# Mutating a minibinder against acylphosphatase

The target is an acylphosphatase from Alphaproteobacteria, and the starting design is a 65-residue minibinder.

Target sequence: MISDITTFSIEVKGRVQGVGYRAWVEKTAKNFDLVGWVMNCEDKSVRIKISGKKKNIKMFLIECYKGPIFSNVQDVKANETSFKKFKGFEIRF

Starting design: MEESEEIKLKLELAAAIKQFRKAKKTKNPKKIKIYGKLIKIFGFELFEFLLNKNGGSFHFKIFDQ

Predicted starting complex, target first:
């Protein structure tokens, strides 16, 4: 088996800006050995792009509903895309 | 997965998430741990199914009230 490495694009809606969600995402992604980025969007959503083992991405998607104590995640959309390589995980502004 | 099992998992996962949020608001660490674990259990089975069903994409929305 060569590799099960893939890339997902994720959109998170709810009370997810101004509550430490991006920092929580960064910590969580690193715990699952995922690389990519997270950013706040003008429509108040959070966008995430991550690459790594598909098994770990699936666990990360589940964790997205938890978030830090003052967050309230209401909606997560995710889709697999063509693989994209990233050097680490960053918070984009 | 049968349709009835998918609906049951969606209901169970949504309920676990709602209880997890309640536990966070009341700062009850025992309940946070319990419902956090249930989210993981129900979510793993459901999200695997949804991703396979929808060709690598999924959408799961939590309705409050």
């Amino acid at each position: 088996m060569i590799s099960d490495i893939t890339t997902f694009s994720i959109e998170v809606k709810g009370r997810v800006q101004g509550v430490g969600y991006r920092a929580w995402v960064e910590k969580t992604a690193k715990n699952f050995d995922l690389v990519g980025w997270v950013m706040n969007c003008e429509d108040k959503s959070v966008r995430i792009k991550i690459s790594g083992k598909k098994k770990n991405i699936k666990m990360f998607l589940i964790e997205c509903y938890k978030g830090p104590i003052f967050s309230n995640v209401q909606d997560v959309k995710a889709n697999e895309t063509s693989f994209k390589k990233f050097k680490g995980f960053e918070i984009r502004f | 997965m049968e349709e009835s099992e998918e609906i049951k998992l969606k209901l169970e996962l949504a309920a676990a998430i709602k209880q997890f949020r309640k536990a966070k608001k009341t700062k009850n660490p025992k309940k946070i741990k319990i419902y956090g674990k249930l989210i993981k259990i129900f979510g793993f089975e459901l999200f695997e199914f949804l991703l396979n069903k929808n060709g690598g994409s999924f959408h799961f929305k939590i309705f409050d009230q």

The binder's strand pairs with a target strand, its Phe58, Phe60 and Ile62 making backbone hydrogen bonds to target Ala78, Val76 and Gln74. Its second helix lays Phe47, Glu48 and Leu51 along the target helix bearing Lys58, Leu61, Ile62 and Tyr65. From its first helix, Arg21 and Lys24 reach the target segment from Pro68 to Val73. All structures and outcomes here are computed predictions, untested by experiment.

## 1. Lys40 to Thr

Changing binder Lys40 to Thr is favored by the calculation. The lysine, on the second helix, only grazes target Ile62 and Glu63, whereas threonine hydrogen-bonds to target Lys66. A neutral hydroxyl plausibly suits that lysine better than another positive charge. Binder Lys24 also gains hydrogen bonds to target Ser71, and binder Phe44 meets target Met59. This design becomes the incumbent, the base for further mutations.

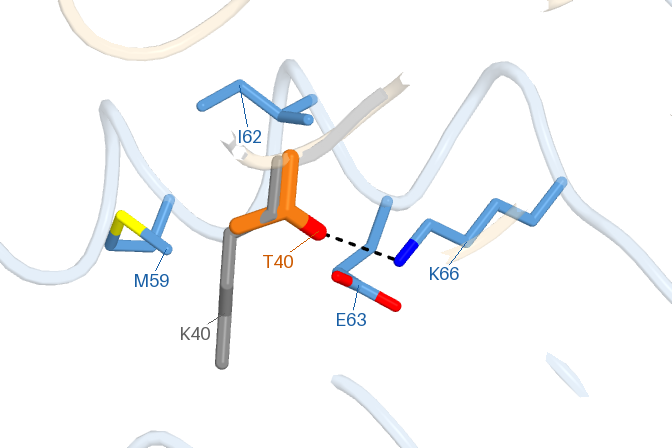
Lys40 to Thr, with the old side chain gray, the new one orange, and target Met59, Ile62, Glu63 and Lys66 blue. In every panel, a dashed line is a polar contact in that particular model; some don't hold up in repeat predictions, and the text doesn't count them.

## 2. Gly36 to Ser and Phe60 to Leu

The calculation favors Gly36 to Ser combined with Phe60 to Leu. On the second helix, serine keeps glycine's backbone hydrogen bond to target Lys66 and adds side-chain bonding and packing there. On the strand, leucine preserves phenylalanine's contacts with target Tyr65 and Val76. The new contacts are serine's, but neither mutation is tested alone. Both enter the incumbent.

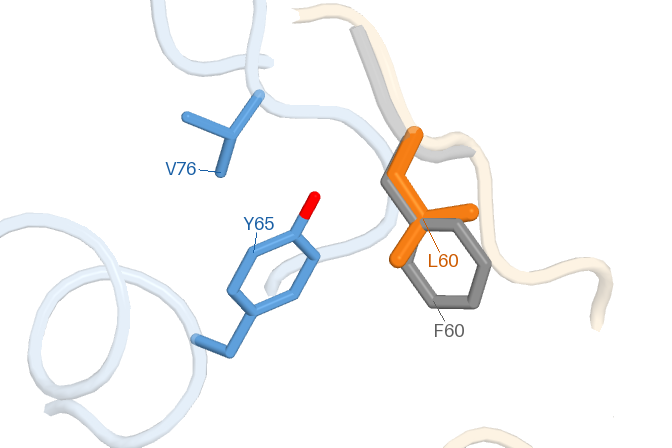
Phe60 to Leu beside target Tyr65 and Val76.

## 3. Gly56 to Tyr and Leu60 to His

Together, Gly56 to Tyr and Leu60 to His are strongly disfavored. In the incumbent, the loop glycine pairs its backbone with target Glu80, and the leucine rests against target Tyr65. The mutant cannot be placed reliably, so its contacts are unknown. A bulkier loop or a more polar strand could each upset the pairing.

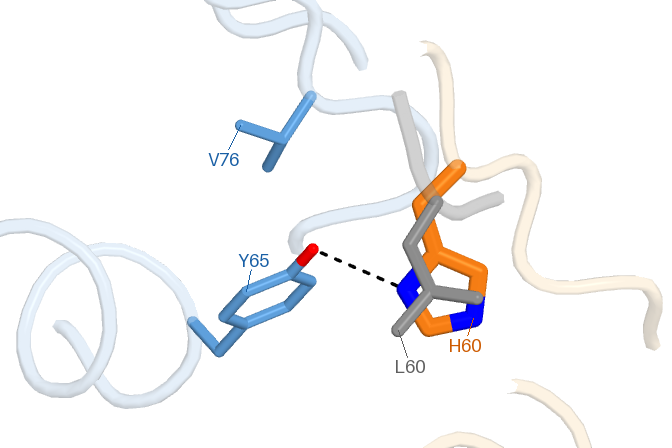
Leu60 to His with target Tyr65 and Val76.

## 4. Asp64 to Gln

Asp64 to Gln, near the binder's C-terminus, is disfavored. Aspartate only brushes target Asn72 and Gln74, while glutamine settles against Gln74. The added contact does not explain the result, and the aspartate stays.

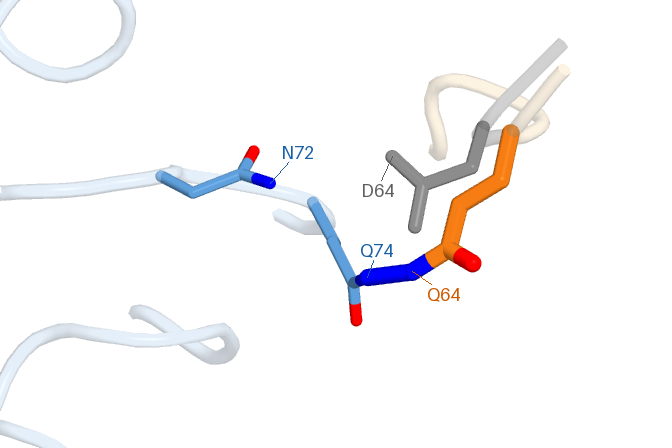
Asp64 to Gln near target Asn72 and Gln74.

## 5. Glu12 to Ala and Lys61 to Arg

With Glu12 to Ala and Lys61 to Arg, the calculation is essentially indifferent. Position 12, on the first helix, has no lasting target contact either way. On the strand, arginine lies against target Asp75 as lysine does, conserving a complementary charge. Binder Phe58 gains contact with target Val76, but the incumbent stands.

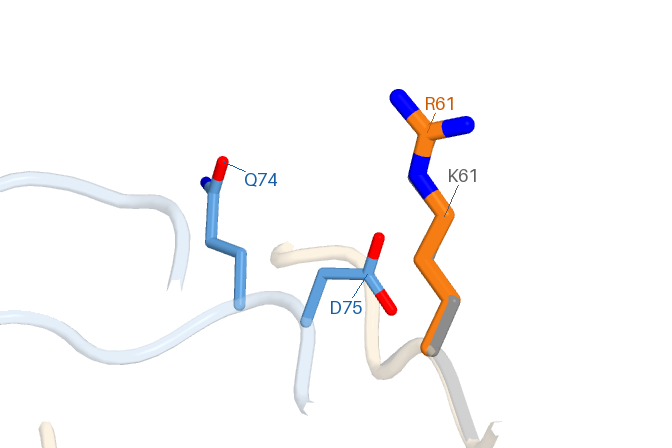
Lys61 to Arg beside target Gln74 and Asp75.

## 6. Lys24 to Val and Thr40 to Phe

Pairing Lys24 to Val with Thr40 to Phe is heavily disfavored. The lysine hydrogen-bonds to the target backbone at Lys66, Pro68 and Ser71, and to the Ser71 side chain; valine retains only the contact with target Ile69. Phenylalanine trades threonine's bond to target Lys66 for packing against Ile62 and Glu63, and binder Ser36 loses part of its hold on that lysine. Both mutations remove polar contacts, so either may contribute.

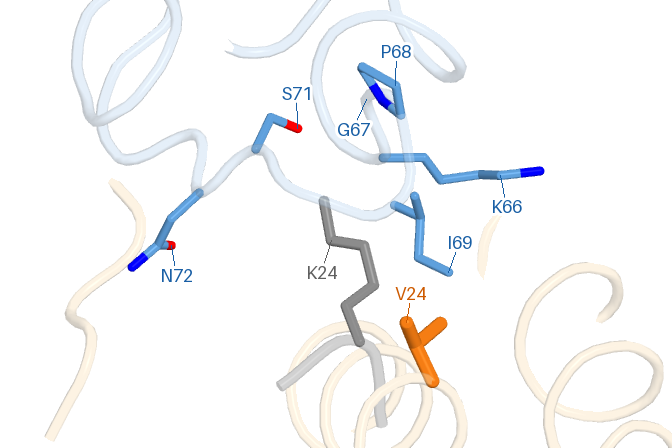
Lys24 to Val against target Lys66, Pro68, Ile69 and Ser71.

## 7. Lys24 to Glu

On its own, Lys24 to Glu is disfavored by the calculation. Glutamate still touches target Ile69, but the hydrogen bonds to the loop disappear, as does binder Lys27's contact with target Phe70. A new bond from binder Arg21 to the backbone of target Tyr65 apparently cannot compensate. The loop's carbonyl oxygens probably call for a donor, which lysine supplies and a carboxylate does not.

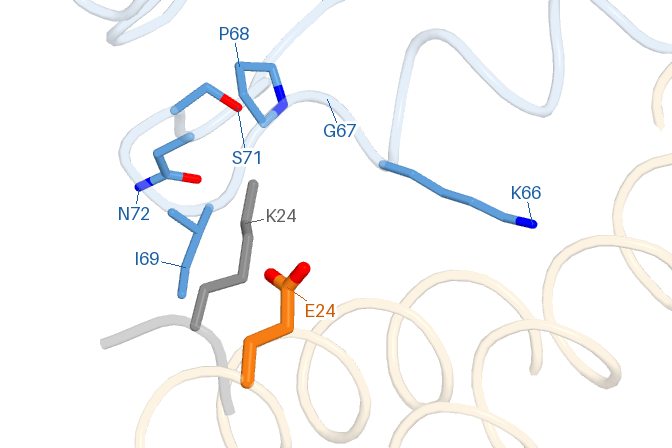
Lys24 to Glu against target Lys66, Pro68, Ile69 and Ser71.

## 8. Gly56 to Ser

The design carrying Gly56 to Ser is disfavored. Serine keeps the backbone hydrogen bond to target Glu80 and adds packing against it, so the contacts offer no explanation. Perhaps the loop leading into the binder's strand needs backbone angles that glycine adopts most easily.

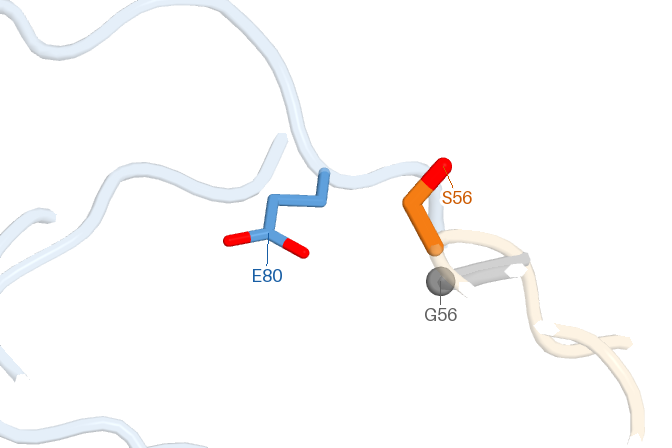
Gly56 to Ser next to target Glu80.

## 9. Phe47 to Tyr and Phe58 to Ala

Phe47 to Tyr with Phe58 to Ala is disfavored by a wide margin. Tyrosine keeps the helix's contacts with target Leu61, Ile62 and Tyr65, adding a hydrogen bond to the last. Alanine maintains strand pairing with target Ala78 but no longer reaches Tyr65. A cavity left by the missing ring is a plausible cause, though burying the new hydroxyl could also be costly.

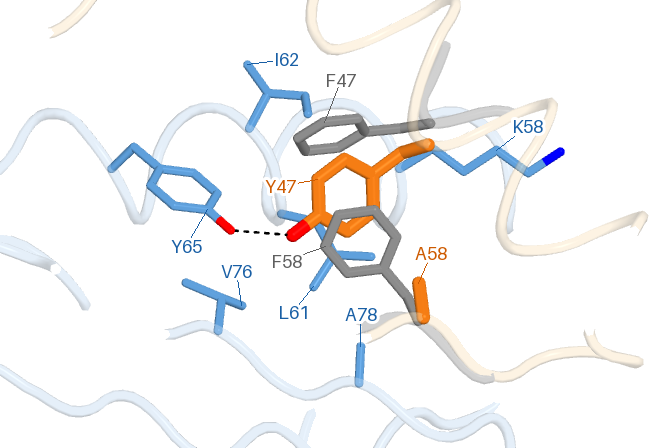
Phe47 to Tyr and Phe58 to Ala among target Leu61, Ile62, Tyr65, Val76 and Ala78.

## 10. Leu51 to His

Mutating Leu51 to His is strongly disfavored. From the second helix, leucine nestles against target Phe8 and Lys58. Histidine leaves both for target Lys54, and the same helix loses packing against target Met59 and Lys66. An aromatic ring and a lysine's hydrocarbon stem form a greasy patch that likely suits leucine better than a polar ring.

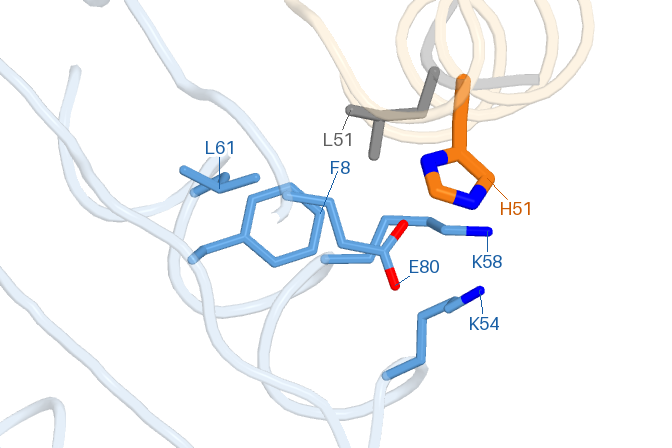
Leu51 to His near target Phe8, Lys54 and Lys58.

## 11. Arg21 to Ile and Glu48 to Pro

Arg21 to Ile plus Glu48 to Pro comes out disfavored. Isoleucine still touches target Asn72 but cannot reproduce arginine's hydrogen bonds to that residue and the Val73 backbone. Proline gives up glutamate's salt bridge to target Lys58 and may distort the second helix. These costs cannot be separated here.

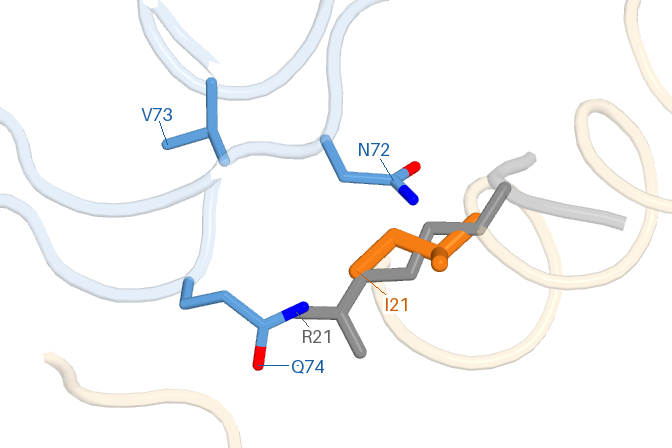
Arg21 to Ile beside target Asn72, Val73 and Gln74.

## 12. Phe44 to Lys and Phe47 to Val

Phe44 to Lys and Phe47 to Val, both on the second helix, are jointly favored. Lysine keeps the contact with target Met59. Valine holds target Leu61 and Ile62 while exchanging Tyr65 for Lys58. Nearby, binder Phe58 gains target Val76, and binder Leu60 stops packing against target Tyr65. The smaller valine may let the surfaces settle, or lysine may better suit a partly exposed site. Both mutations join the incumbent.

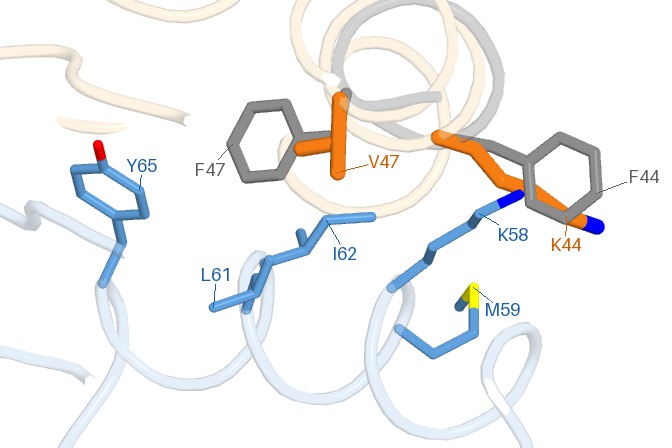
Phe47 to Val and Phe44 to Lys along target Lys58, Met59, Leu61, Ile62 and Tyr65.

## 13. Ser4 to Leu and Lys24 to Val

Combining Ser4 to Leu with Lys24 to Val is disfavored. Position 4, early in the first helix, has no stable target contact before or after. Valine again forfeits lysine's hydrogen bonds to the target loop, while binder Arg21 shifts from the backbone of target Val73 to that of Tyr65 and Lys66. Given design 7, the missing lysine is the likelier cause.

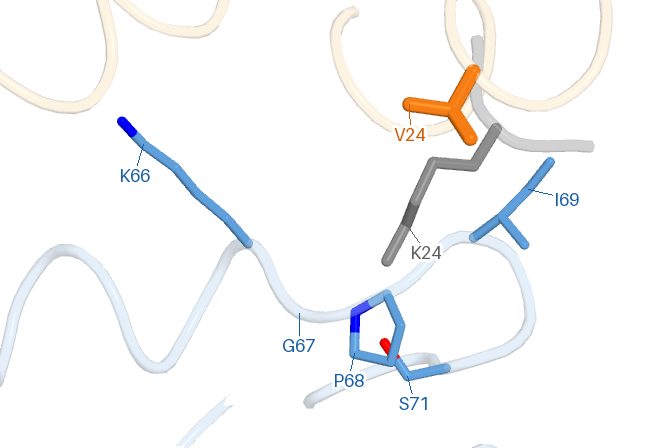
Lys24 to Val facing target Lys66, Pro68, Ile69 and Ser71.

## 14. Lys24 to Tyr and Leu60 to Ile

Lys24 to Tyr alongside Leu60 to Ile is disfavored by the calculation. Isoleucine preserves the backbone bonds and restores packing against target Tyr65. Tyrosine touches target Ile69 without replacing lysine's hydrogen bonds, and binder Arg21 leaves target Asn72 and Val73 for the backbone at Tyr65, Lys66 and Ser71. The arginine seems to fill in for the lysine at the expense of its own contacts.

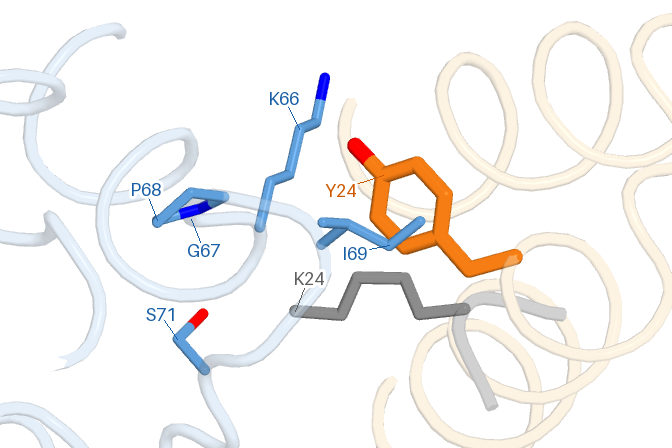
Lys24 to Tyr facing target Lys66, Pro68, Ile69 and Ser71.

## 15. Pro29 to Lys and Phe42 to Thr

Pro29 to Lys and Phe42 to Thr leave the prediction about where it is. Neither second-helix position makes sustained contact with the target in either form, which fits a neutral result. The incumbent is kept.

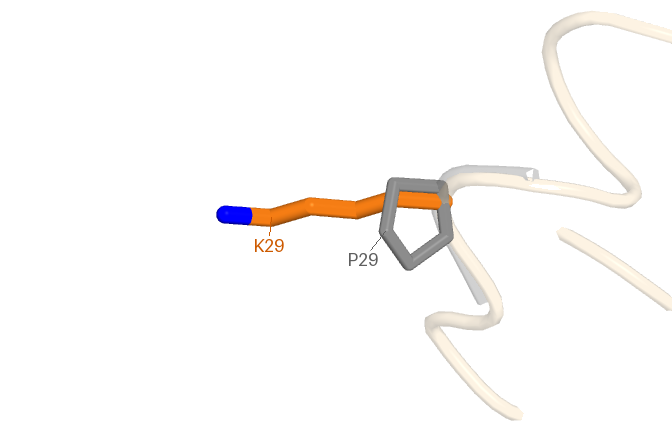
Pro29 to Lys, with no target residue near enough to draw.

## 16. Phe20 to Gly and Leu60 to Ser

The design with Phe20 to Gly and Leu60 to Ser is sharply disfavored. The first helix loses phenylalanine's contact with target Lys66, and the strand loses leucine's backbone bonds to target Tyr65 and Val76. The binder shifts, with its Arg21 now against target Gln74 and its Thr40 bonded to target Glu63. Removing large hydrophobic side chains probably undermines the seating, and glycine may also weaken the helix.

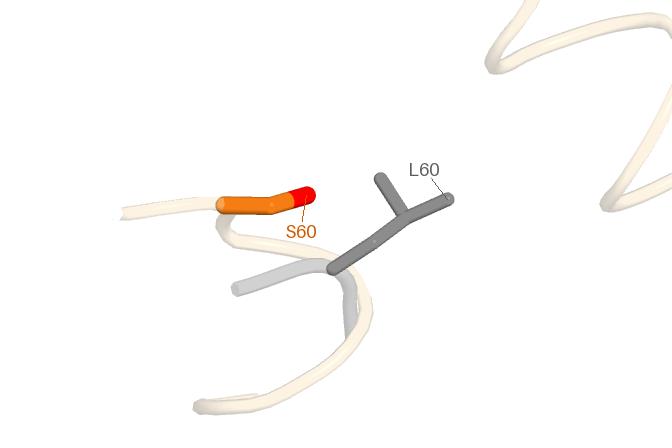
Leu60 to Ser, with the old binder laid onto the new pose and no target residue near enough to draw.

## The resulting design

The best design is design 12, which the calculation strongly favors over the start and whose interface is confidently predicted. It carries Gly36 to Ser, Lys40 to Thr, Phe44 to Lys, Phe47 to Val and Phe60 to Leu.

Final sequence: MEESEEIKLKLELAAAIKQFRKAKKTKNPKKIKIYSKLITIFGKELVEFLLNKNGGSFHLKIFDQ

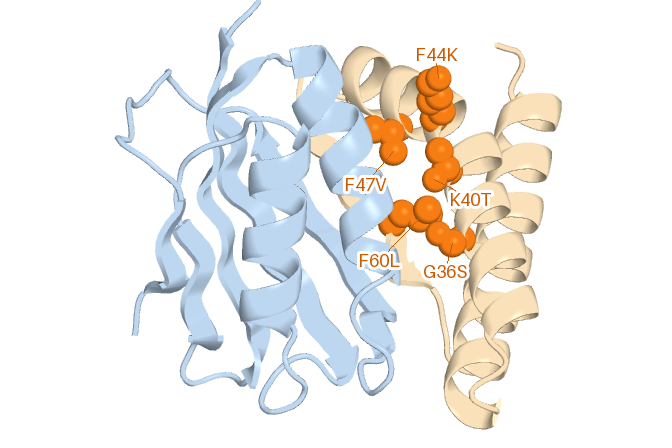
The whole final complex, with the target pale blue, the binder pale orange and side chains that differ from the start as orange spheres.

## What this target wants from a binder

Around the target's Lys66 and the loop beyond it, the predictions favor hydrogen-bonding partners. These are small hydroxyl residues at binder positions 36 and 40, lysine at 24, and probably arginine at 21. Every design replacing Lys24 is disfavored, although only glutamate is tested alone.

Along the target's helix and strand, they favor backbone pairing supported by nonpolar side chains. Binder Leu51 is the clearest case, while paired mutations point to phenylalanine at 20 and 58, leucine at 60, and valine at 47 together with lysine at 44. The favored designs also keep binder Glu48 opposite target Lys58.

The predictions argue against polar or tiny residues at the hydrophobic positions 20, 51, 58 and 60, and against replacing binder Gly56 or turning Asp64 into glutamine, even when that adds a contact.